Interface mutations in an antibody Fv directed at acylphosphatase

The target is acylphosphatase from Corynebacterium glutamicum: MEKVRLTAFVHGHVQGVGFRWWTTSQARELKLAGSASNLSDGRVCVVAEGPQTQCEELLRRLKENPSSYRRPGHVDTVIEQWGEPRDVEGFVER

The starting design is an antibody Fv: VH: EVQLVESGGGLVQPGRSLRLSCTASGFTISNSFMDWVRQAPGKGLEWVAEIRGAGSRYHTEYAESVKGRFTISRDDSKSIVYLQMNSLRTEDTALYYCTRFNFGASGYDDPEYDIVWGKGTTVTVSS VL: DIQMTQSPSSVSASVGDRVTITCRASQSVIIILNWYQQKPGKAPKLLIYKISSLQSGVPSRFSGSGSGTDFTLTISSLQPEDFASYFCQQGYLTPLTFGGGTKVEME

Co-folded model of the target and the binder:
């Protein structure tokens, strides 16, 4: 099964509102491994590894405004990067 | 103690309007998602509307059955959520619950789940 | 929209019986699946949140399990106060949806 790695930097009102928990829930439903991490500049860094279709769906949910998936906070911009998997396991908040 | 108390229900004729209020106490509602859920006599539960918190710019969502007729709003300084119901129909007859489906305000690995229901207020739409 | 199909619609049981109620989602509902108890004229009472987490103050005879599209509420030994209706609910996406309910009645 071919995996990809998505790294998404999420700008907006995304810290202190439940956004990392929500992202973790979405990623686990999509069976993705990775993490959602608060950055010191107010962004959240989302890393997801798995099938390309599932990573693309997570990215779509991160970008959707307004969110149909009850995403807390507000997303202004998402900057994504694609790369090779590092074979992480599970999805965690950081 | 966390409580939600609904008010404003009553008997109204079809085509008329009614405004429900939900007063929250024991917590700060500003980042909570607040919802209305209704239950027609002898029927199941039906979600009606949601208004999201300040961090979500107070975004609103509506069930298709009420879209265009009902408006959810909030006044966080008073800890009140409203449901303005216009063009009421007999099928809107139900017990209306105010609810909080909160995922935690301060970010988390596994949120403390904090679901609160009010006791409901009855709306009867009848000629 | 996610439909929640709940079964059975009713069950007759005696005190001490093990009761199992199932809920099937029309598409995957992963972490935000809740179970409620409702008695006539009362608001729903949360029993289980996030599939399997027991709400504070709820007796340990209640448990939840499941994944993907299939979820189960189990009452390991029915008590007199457990005769009520039970509902599943997904909070994953709007519109929020509920199962049709299961009435647990005294045999």
């Amino acid at each position: 099964m071919e995996k990809v790695r998505l790294t998404a930097f999420v700008h907006g009102h995304v810290q202190g509102v439940g956004f990392r928990w929500w992202t973790t829930s979405q990623a686990r439903e999509l069976k993705l491994a990775g993490s959602a991490s608060n950055l010191s500049d107010g962004r959240v860094c989302v890393v997801a590894e798995g099938p390309q279709t599932q990573c693309e769906e997570l990215l779509r949910r991160l970008k959707e405004n307004p969110s149909s998936y009850r995403r807390p906070g507000h997303v202004d911009t998402v900057i994504e990067q694609w790369g090779e998997p590092r074979d992480v396991e599970g999805f965690v908040e950081r | 103690e966390v409580q939600l108390v609904e008010s404003g229900g009553g008997l109204v004729q079809p085509g008329r309007s009614l405004r429900l209020s939900c007063t929250a106490s024991g917590f700060t509602i500003s980042n909570s998602f607040m919802d209305w859920v209704r239950q027609a006599p002898g029927k199941g539960l039906e979600w009606v509307a949601e208004i999201r918190g300040a961090g979500s710019r107070y975004h609103t969502e509506y069930a298709e059955s009420v879209k265009g007729r009902f408006t959810i709003s909030r006044d966080d300084s008073k800890s009140i959520v409203y449901l303005q119901m216009n063009s009421l129909r007999t099928e809107d007859t139900a017990l209306y619950y105010c609810t909080r489906f909160n995922f935690g305000a301060s970010g988390y690995d596994d949120p403390e789940y904090d679901i609160v229901w009010g006791k409901g207020t009855t709306v009867t739409v009848s000629s | 929209d996610i439909q929640m199909t709940q079964s059975p619609s009713s069950v007759s049981a005696s005190v001490g019986d093990r009761v199992t109620i199932t809920c099937r989602a029309s598409q995957s509902v992963i972490i935000i699946l809740n179970w409620y108890q409702q008695k006539p004229g009362k608001a729903p009472k949360l029993l289980i949140y996030k599939i399997s987490s027991l709400q504070s103050g709820v007796p340990s005879r209640f448990s939840g399990s499941g994944s993907g599209t299939d979820f189960t509420l189990t009452i390991s030994s029915l008590q007199p106060e457990d005769f009520a209706s039970y509902f599943c609910q997904q909070g994953y996406l709007t519109p929020l949806t509920f199962g049709g309910g299961t009435k647990v009645e005294m045999e």

Residues are numbered sequentially along each chain. All structures and changes in binding described here are computed predictions, unconfirmed by measurement.

The starting Fv gathers around Arg70, in a loop of the target. Heavy-chain Glu50 forms a salt bridge with it, the backbone of light-chain Gly91 hydrogen-bonds to it, and heavy-chain Phe33 and Arg52 and light-chain Thr94 and Leu96 surround it. CDR-H2 follows the same loop toward target His74, while CDR-H3 and CDR-L1 lie against the helical stretch from target Trp21 to Glu29. Light-chain Tyr92 rests on target Tyr69 and hydrogen-bonds to target Gln26, Glu29 and Arg61. Each mutant is compared with its parent sequence, the best design up to that point.

(1) The first mutant is heavy-chain G55D + light-chain I30G. Heavy-chain Gly55 shares a backbone hydrogen bond with target His74, and light-chain Ile30 lies against target Arg28 and Glu29. When the pair is introduced, predicted binding is greatly improved, and both mutations are carried forward. Asp55 exchanges the hydrogen bond for contact with target Val17, while Gly30 only grazes target Glu29. Either the new contact or relief of crowding at the helix could be responsible, since neither mutation is tested alone.

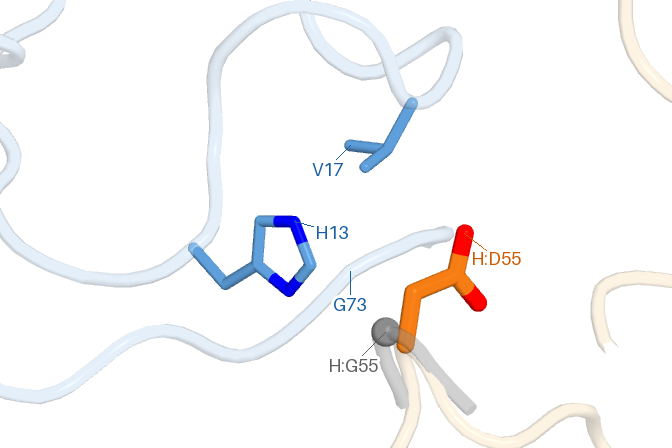
Heavy-chain G55D with target His13, Val17 and Gly73; close-ups show the old side chain in gray, the new in orange and target residues in blue. Throughout, dashed lines are the polar contacts of just the one model drawn; a bond that most other predictions lack is treated as absent in the text.

(2) Light-chain G30V places a branched side chain where glycine just reaches target Glu29. In terms of predicted binding, it makes the Fv far inferior to the parent sequence, and glycine stays. Val30 meets target Ser25 and Glu29, but light-chain Ser28 loses its hydrogen bond and packing with that glutamate. A β-branched residue here probably obstructs the polar contact, as the original isoleucine may also do.

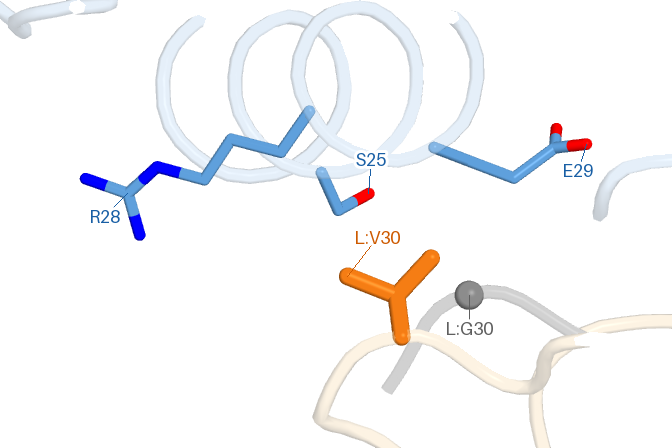
Light-chain G30V with target Ser25, Arg28 and Glu29.

(3) Heavy-chain H59L + light-chain I32V alters residues that touch target Pro66 and Trp21, respectively. Set against the parent sequence, this mutant is predicted to bind much more weakly and is discarded. Leu59 scarcely reaches the proline, Val32 has no stable partner, and heavy-chain Phe103 also leaves the tryptophan. Poorer coverage of these two rings is a plausible cause, although the cost cannot be divided between the mutations.

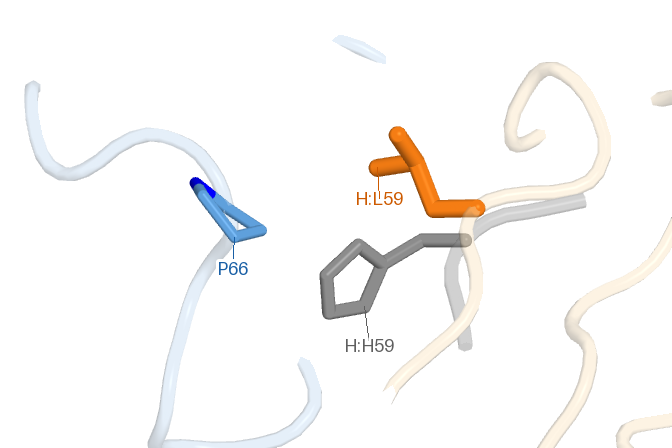
Heavy-chain H59L with target Pro66.

(4) Heavy-chain H59W enlarges the ring lying against target Pro66. When it enters the parent sequence, computed binding is essentially unchanged, and histidine is retained. Trp59 keeps the proline contact, suggesting that either flat ring serves. Meanwhile, target Arg70 gains a salt bridge with heavy-chain Asp35 and loses its hydrogen bond to light-chain Gly91, changes that may offset one another.

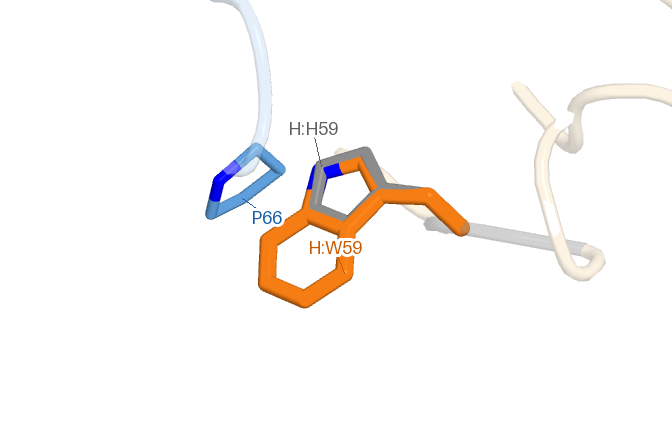
Heavy-chain H59W with target Pro66.

(5) Light-chain L96A shortens a side chain flanking target Arg70. For binding, this is expected to leave the Fv on par with the parent sequence, which keeps its leucine. Ala96 makes no lasting contact and some packing on target Trp21 disappears, while heavy-chain Asp55 picks up target His13 and Gly73. The leucine therefore seems dispensable, perhaps because other contacts compensate.

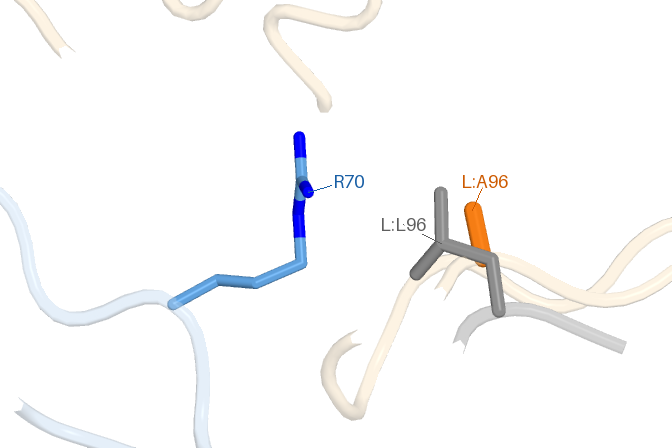
Light-chain L96A with target Arg70.

(6) Heavy-chain R57Y replaces an arginine that lies against target His74, hydrogen-bonds to it and forms a salt bridge with target Asp76. Relative to the parent sequence, the mutant is predicted to bind slightly more tightly, and it becomes the new parent. Tyr57 contacts target His13 and His74, and heavy-chain His59 gains a hydrogen bond to the latter. An aromatic ring beside the two histidines, together with the new bond, apparently just outweighs the lost polar interactions.

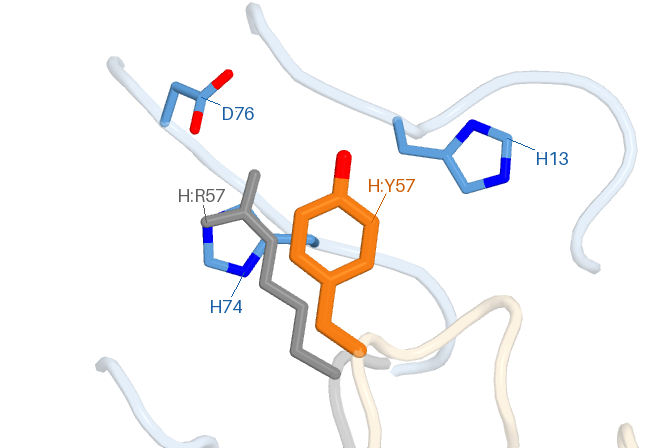
Heavy-chain R57Y with target His13, His74 and Asp76.

(7) Light-chain L93N substitutes an amide for the leucine touching target Ser68 and Tyr69. On its introduction into the parent sequence, modelled binding is weakened, and the mutation is dropped. Asn93 retains both contacts and even hydrogen-bonds to the serine's backbone and side chain. These bonds may not repay the cost of stripping water from the amide and removing nonpolar surface beside the tyrosine.

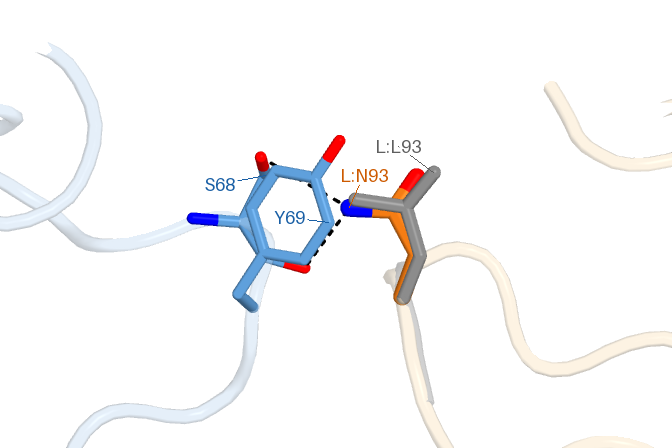
Light-chain L93N with target Ser68 and Tyr69.

(8) Heavy-chain E50N puts a shorter, neutral residue in place of the glutamate paired with target Arg70. In predicted binding, the result is far inferior to the parent sequence and is not kept. Asn50 hardly reaches the arginine, and the Fv shifts on the target. Heavy-chain Asp35 forms a substitute salt bridge, so the loss suggests that the placement of the negative charge matters as well as its presence.

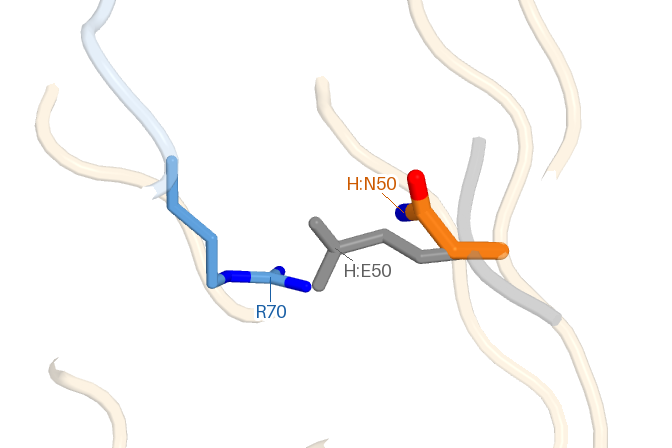
Heavy-chain E50N with target Arg70.

(9) Heavy-chain E50W exchanges the same salt-bridge partner of target Arg70 for a large aromatic residue. Compared with the parent sequence, this mutant is expected to bind far more weakly, and glutamate remains. No reliable bound arrangement emerges, so its contacts cannot be described. Tryptophan can stack with arginine, but both substitutions at this position point to a need for the carboxylate.

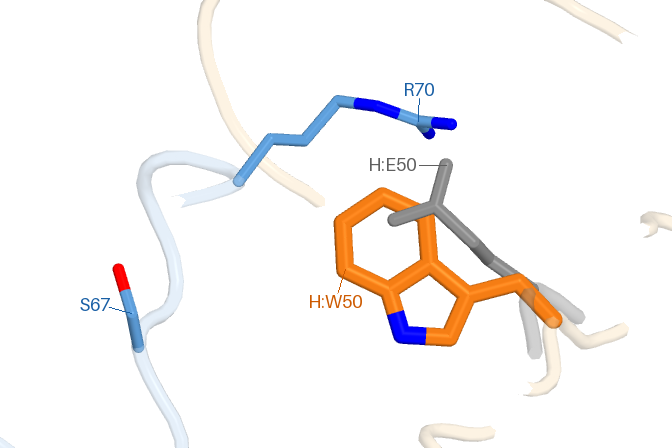
Heavy-chain E50W with target Ser67 and Arg70.

(10) Heavy-chain P111E changes a CDR-H3 proline resting on target Trp21. With it introduced, predicted binding is left about the same, and the parent sequence stands. Glu111 finds no consistent partner and heavy-chain Phe103 loses target Trp21 and Arg70, but heavy-chain Tyr108 now touches and hydrogen-bonds to target Arg28. The loop appears able to trade one set of contacts for another.

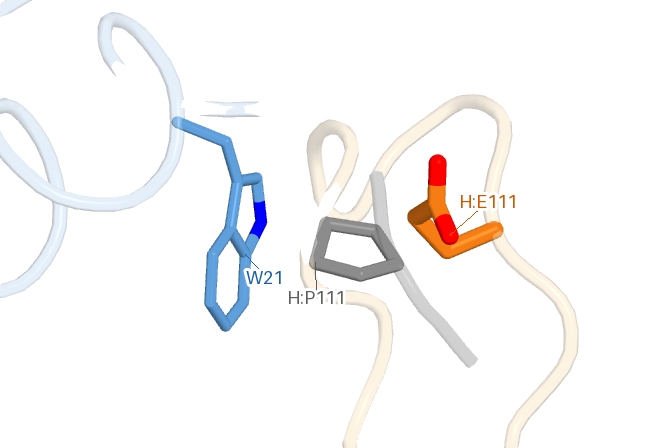
Heavy-chain P111E with target Trp21.

(11) Heavy-chain R52W replaces an arginine that hydrogen-bonds to the backbone of target Ser67 and lies along target Arg70. As to binding, it is predicted to make the Fv much poorer than the parent sequence, and it is set aside. Trp52 preserves the packing but not the hydrogen bond, and heavy-chain Ser56, Tyr57 and His59 each lose an interaction. The bond may hold CDR-H2 in register with the target loop.

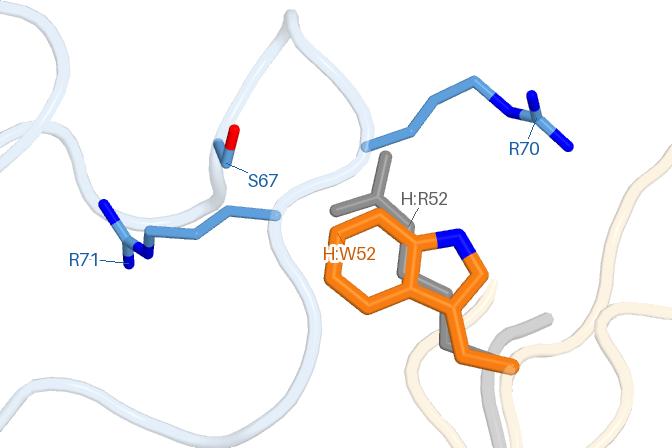
Heavy-chain R52W with target Ser67, Arg70 and Arg71.

(12) Heavy-chain R52I puts a smaller, aliphatic residue in place of that arginine beside target Ser67 and Arg70. Versus the parent sequence, the mutant has far weaker computed binding, so arginine is kept. Ile52 merely brushes target Arg71, and heavy-chain Tyr57 and His59 again lose interactions. Since neither a large nor a smaller hydrophobic residue substitutes, the position probably needs arginine's reach and hydrogen-bond donors.

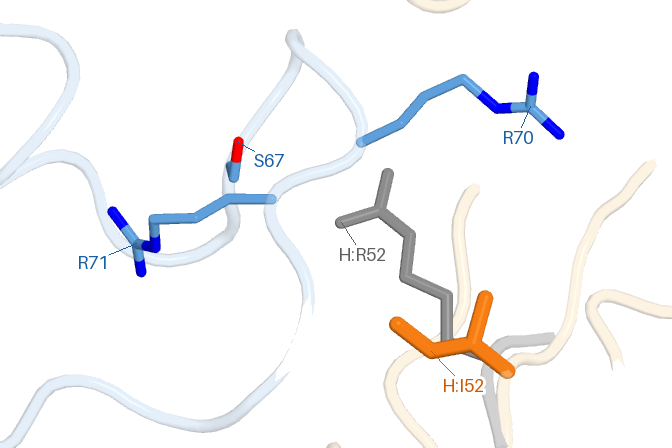
Heavy-chain R52I with target Ser67, Arg70 and Arg71.

(13) Light-chain L93K+T94V changes adjacent CDR-L3 residues. Leu93 touches target Ser68 and Tyr69, while Thr94 lies against target Arg70 and hydrogen-bonds to the backbone of target Ser68 through both its backbone and its hydroxyl. When the pair is introduced into the parent sequence, predicted binding is improved, and both are adopted. Lys93 keeps the leucine's contacts, presumably through its methylene groups. Val94 lacks the hydroxyl bond but retains the other interactions and adds packing against the serine. Nonpolar contact seems to suit this loop, although neither mutation can be credited separately.

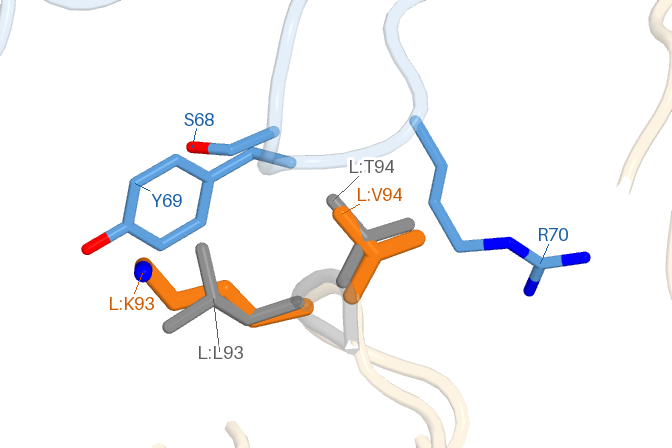
Light-chain L93K+T94V with target Ser68, Tyr69 and Arg70.

(14) Heavy-chain H59W recurs in a background where the histidine both touches target Pro66 and hydrogen-bonds to target His74. In modelled binding, it leaves the Fv level with the parent sequence and is not adopted. Trp59 spreads across target Asn65, Pro66 and His74, and heavy-chain Asp55 and Tyr57 take over hydrogen bonding to the last of these while losing target Val17 and His13, respectively. The gains and losses appear to cancel.

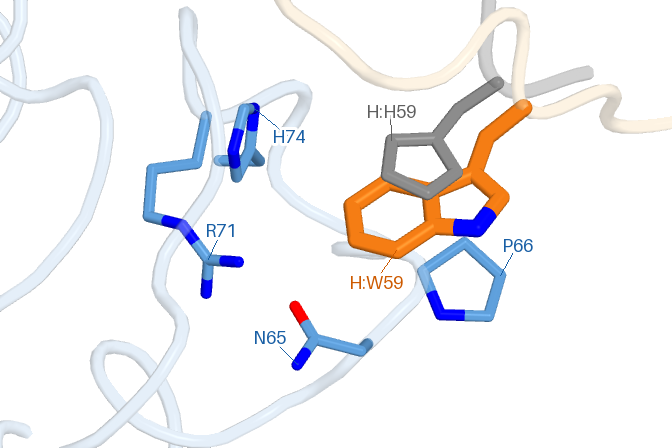
Heavy-chain H59W with target Asn65, Pro66, Arg71 and His74.

The best design is mutant 13, which carries heavy-chain G55D+R57Y and light-chain I30G+L93K+T94V and is predicted to bind far better than the starting Fv: VH: EVQLVESGGGLVQPGRSLRLSCTASGFTISNSFMDWVRQAPGKGLEWVAEIRGADSYYHTEYAESVKGRFTISRDDSKSIVYLQMNSLRTEDTALYYCTRFNFGASGYDDPEYDIVWGKGTTVTVSS VL: DIQMTQSPSSVSASVGDRVTITCRASQSVGIILNWYQQKPGKAPKLLIYKISSLQSGVPSRFSGSGSGTDFTLTISSLQPEDFASYFCQQGYKVPLTFGGGTKVEME

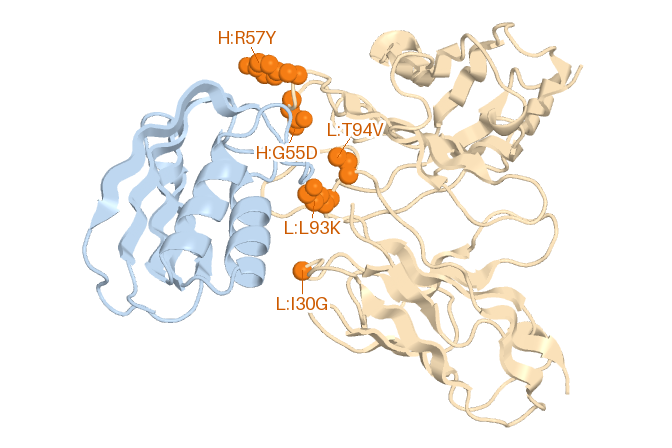
The final complex, with the target in pale blue, the Fv in pale orange and side chains that differ from the start as orange spheres.

The predictions favor, above all, a precise polar hold on the target loop, with heavy-chain Glu50 paired to target Arg70 and heavy-chain Arg52 reaching the backbone of target Ser67. Around this core they slightly prefer tyrosine at heavy-chain 57, accept histidine or tryptophan at heavy-chain 59, and favor the aliphatic surfaces of light-chain Lys93 and Val94 as a pair. They also favor heavy-chain Asp55 together with light-chain Gly30, the glycine apparently leaving light-chain Ser28 room to engage target Glu29. Light-chain Tyr92 retains its hydrogen bonds in the final design but is untested, whereas light-chain Leu96 and heavy-chain Pro111 each tolerate the replacement tried. The predictions disfavor neutral substitutes at heavy-chain 50, hydrophobic ones at heavy-chain 52, valine at light-chain 30, asparagine at light-chain 93, and the combination heavy-chain H59L + light-chain I32V.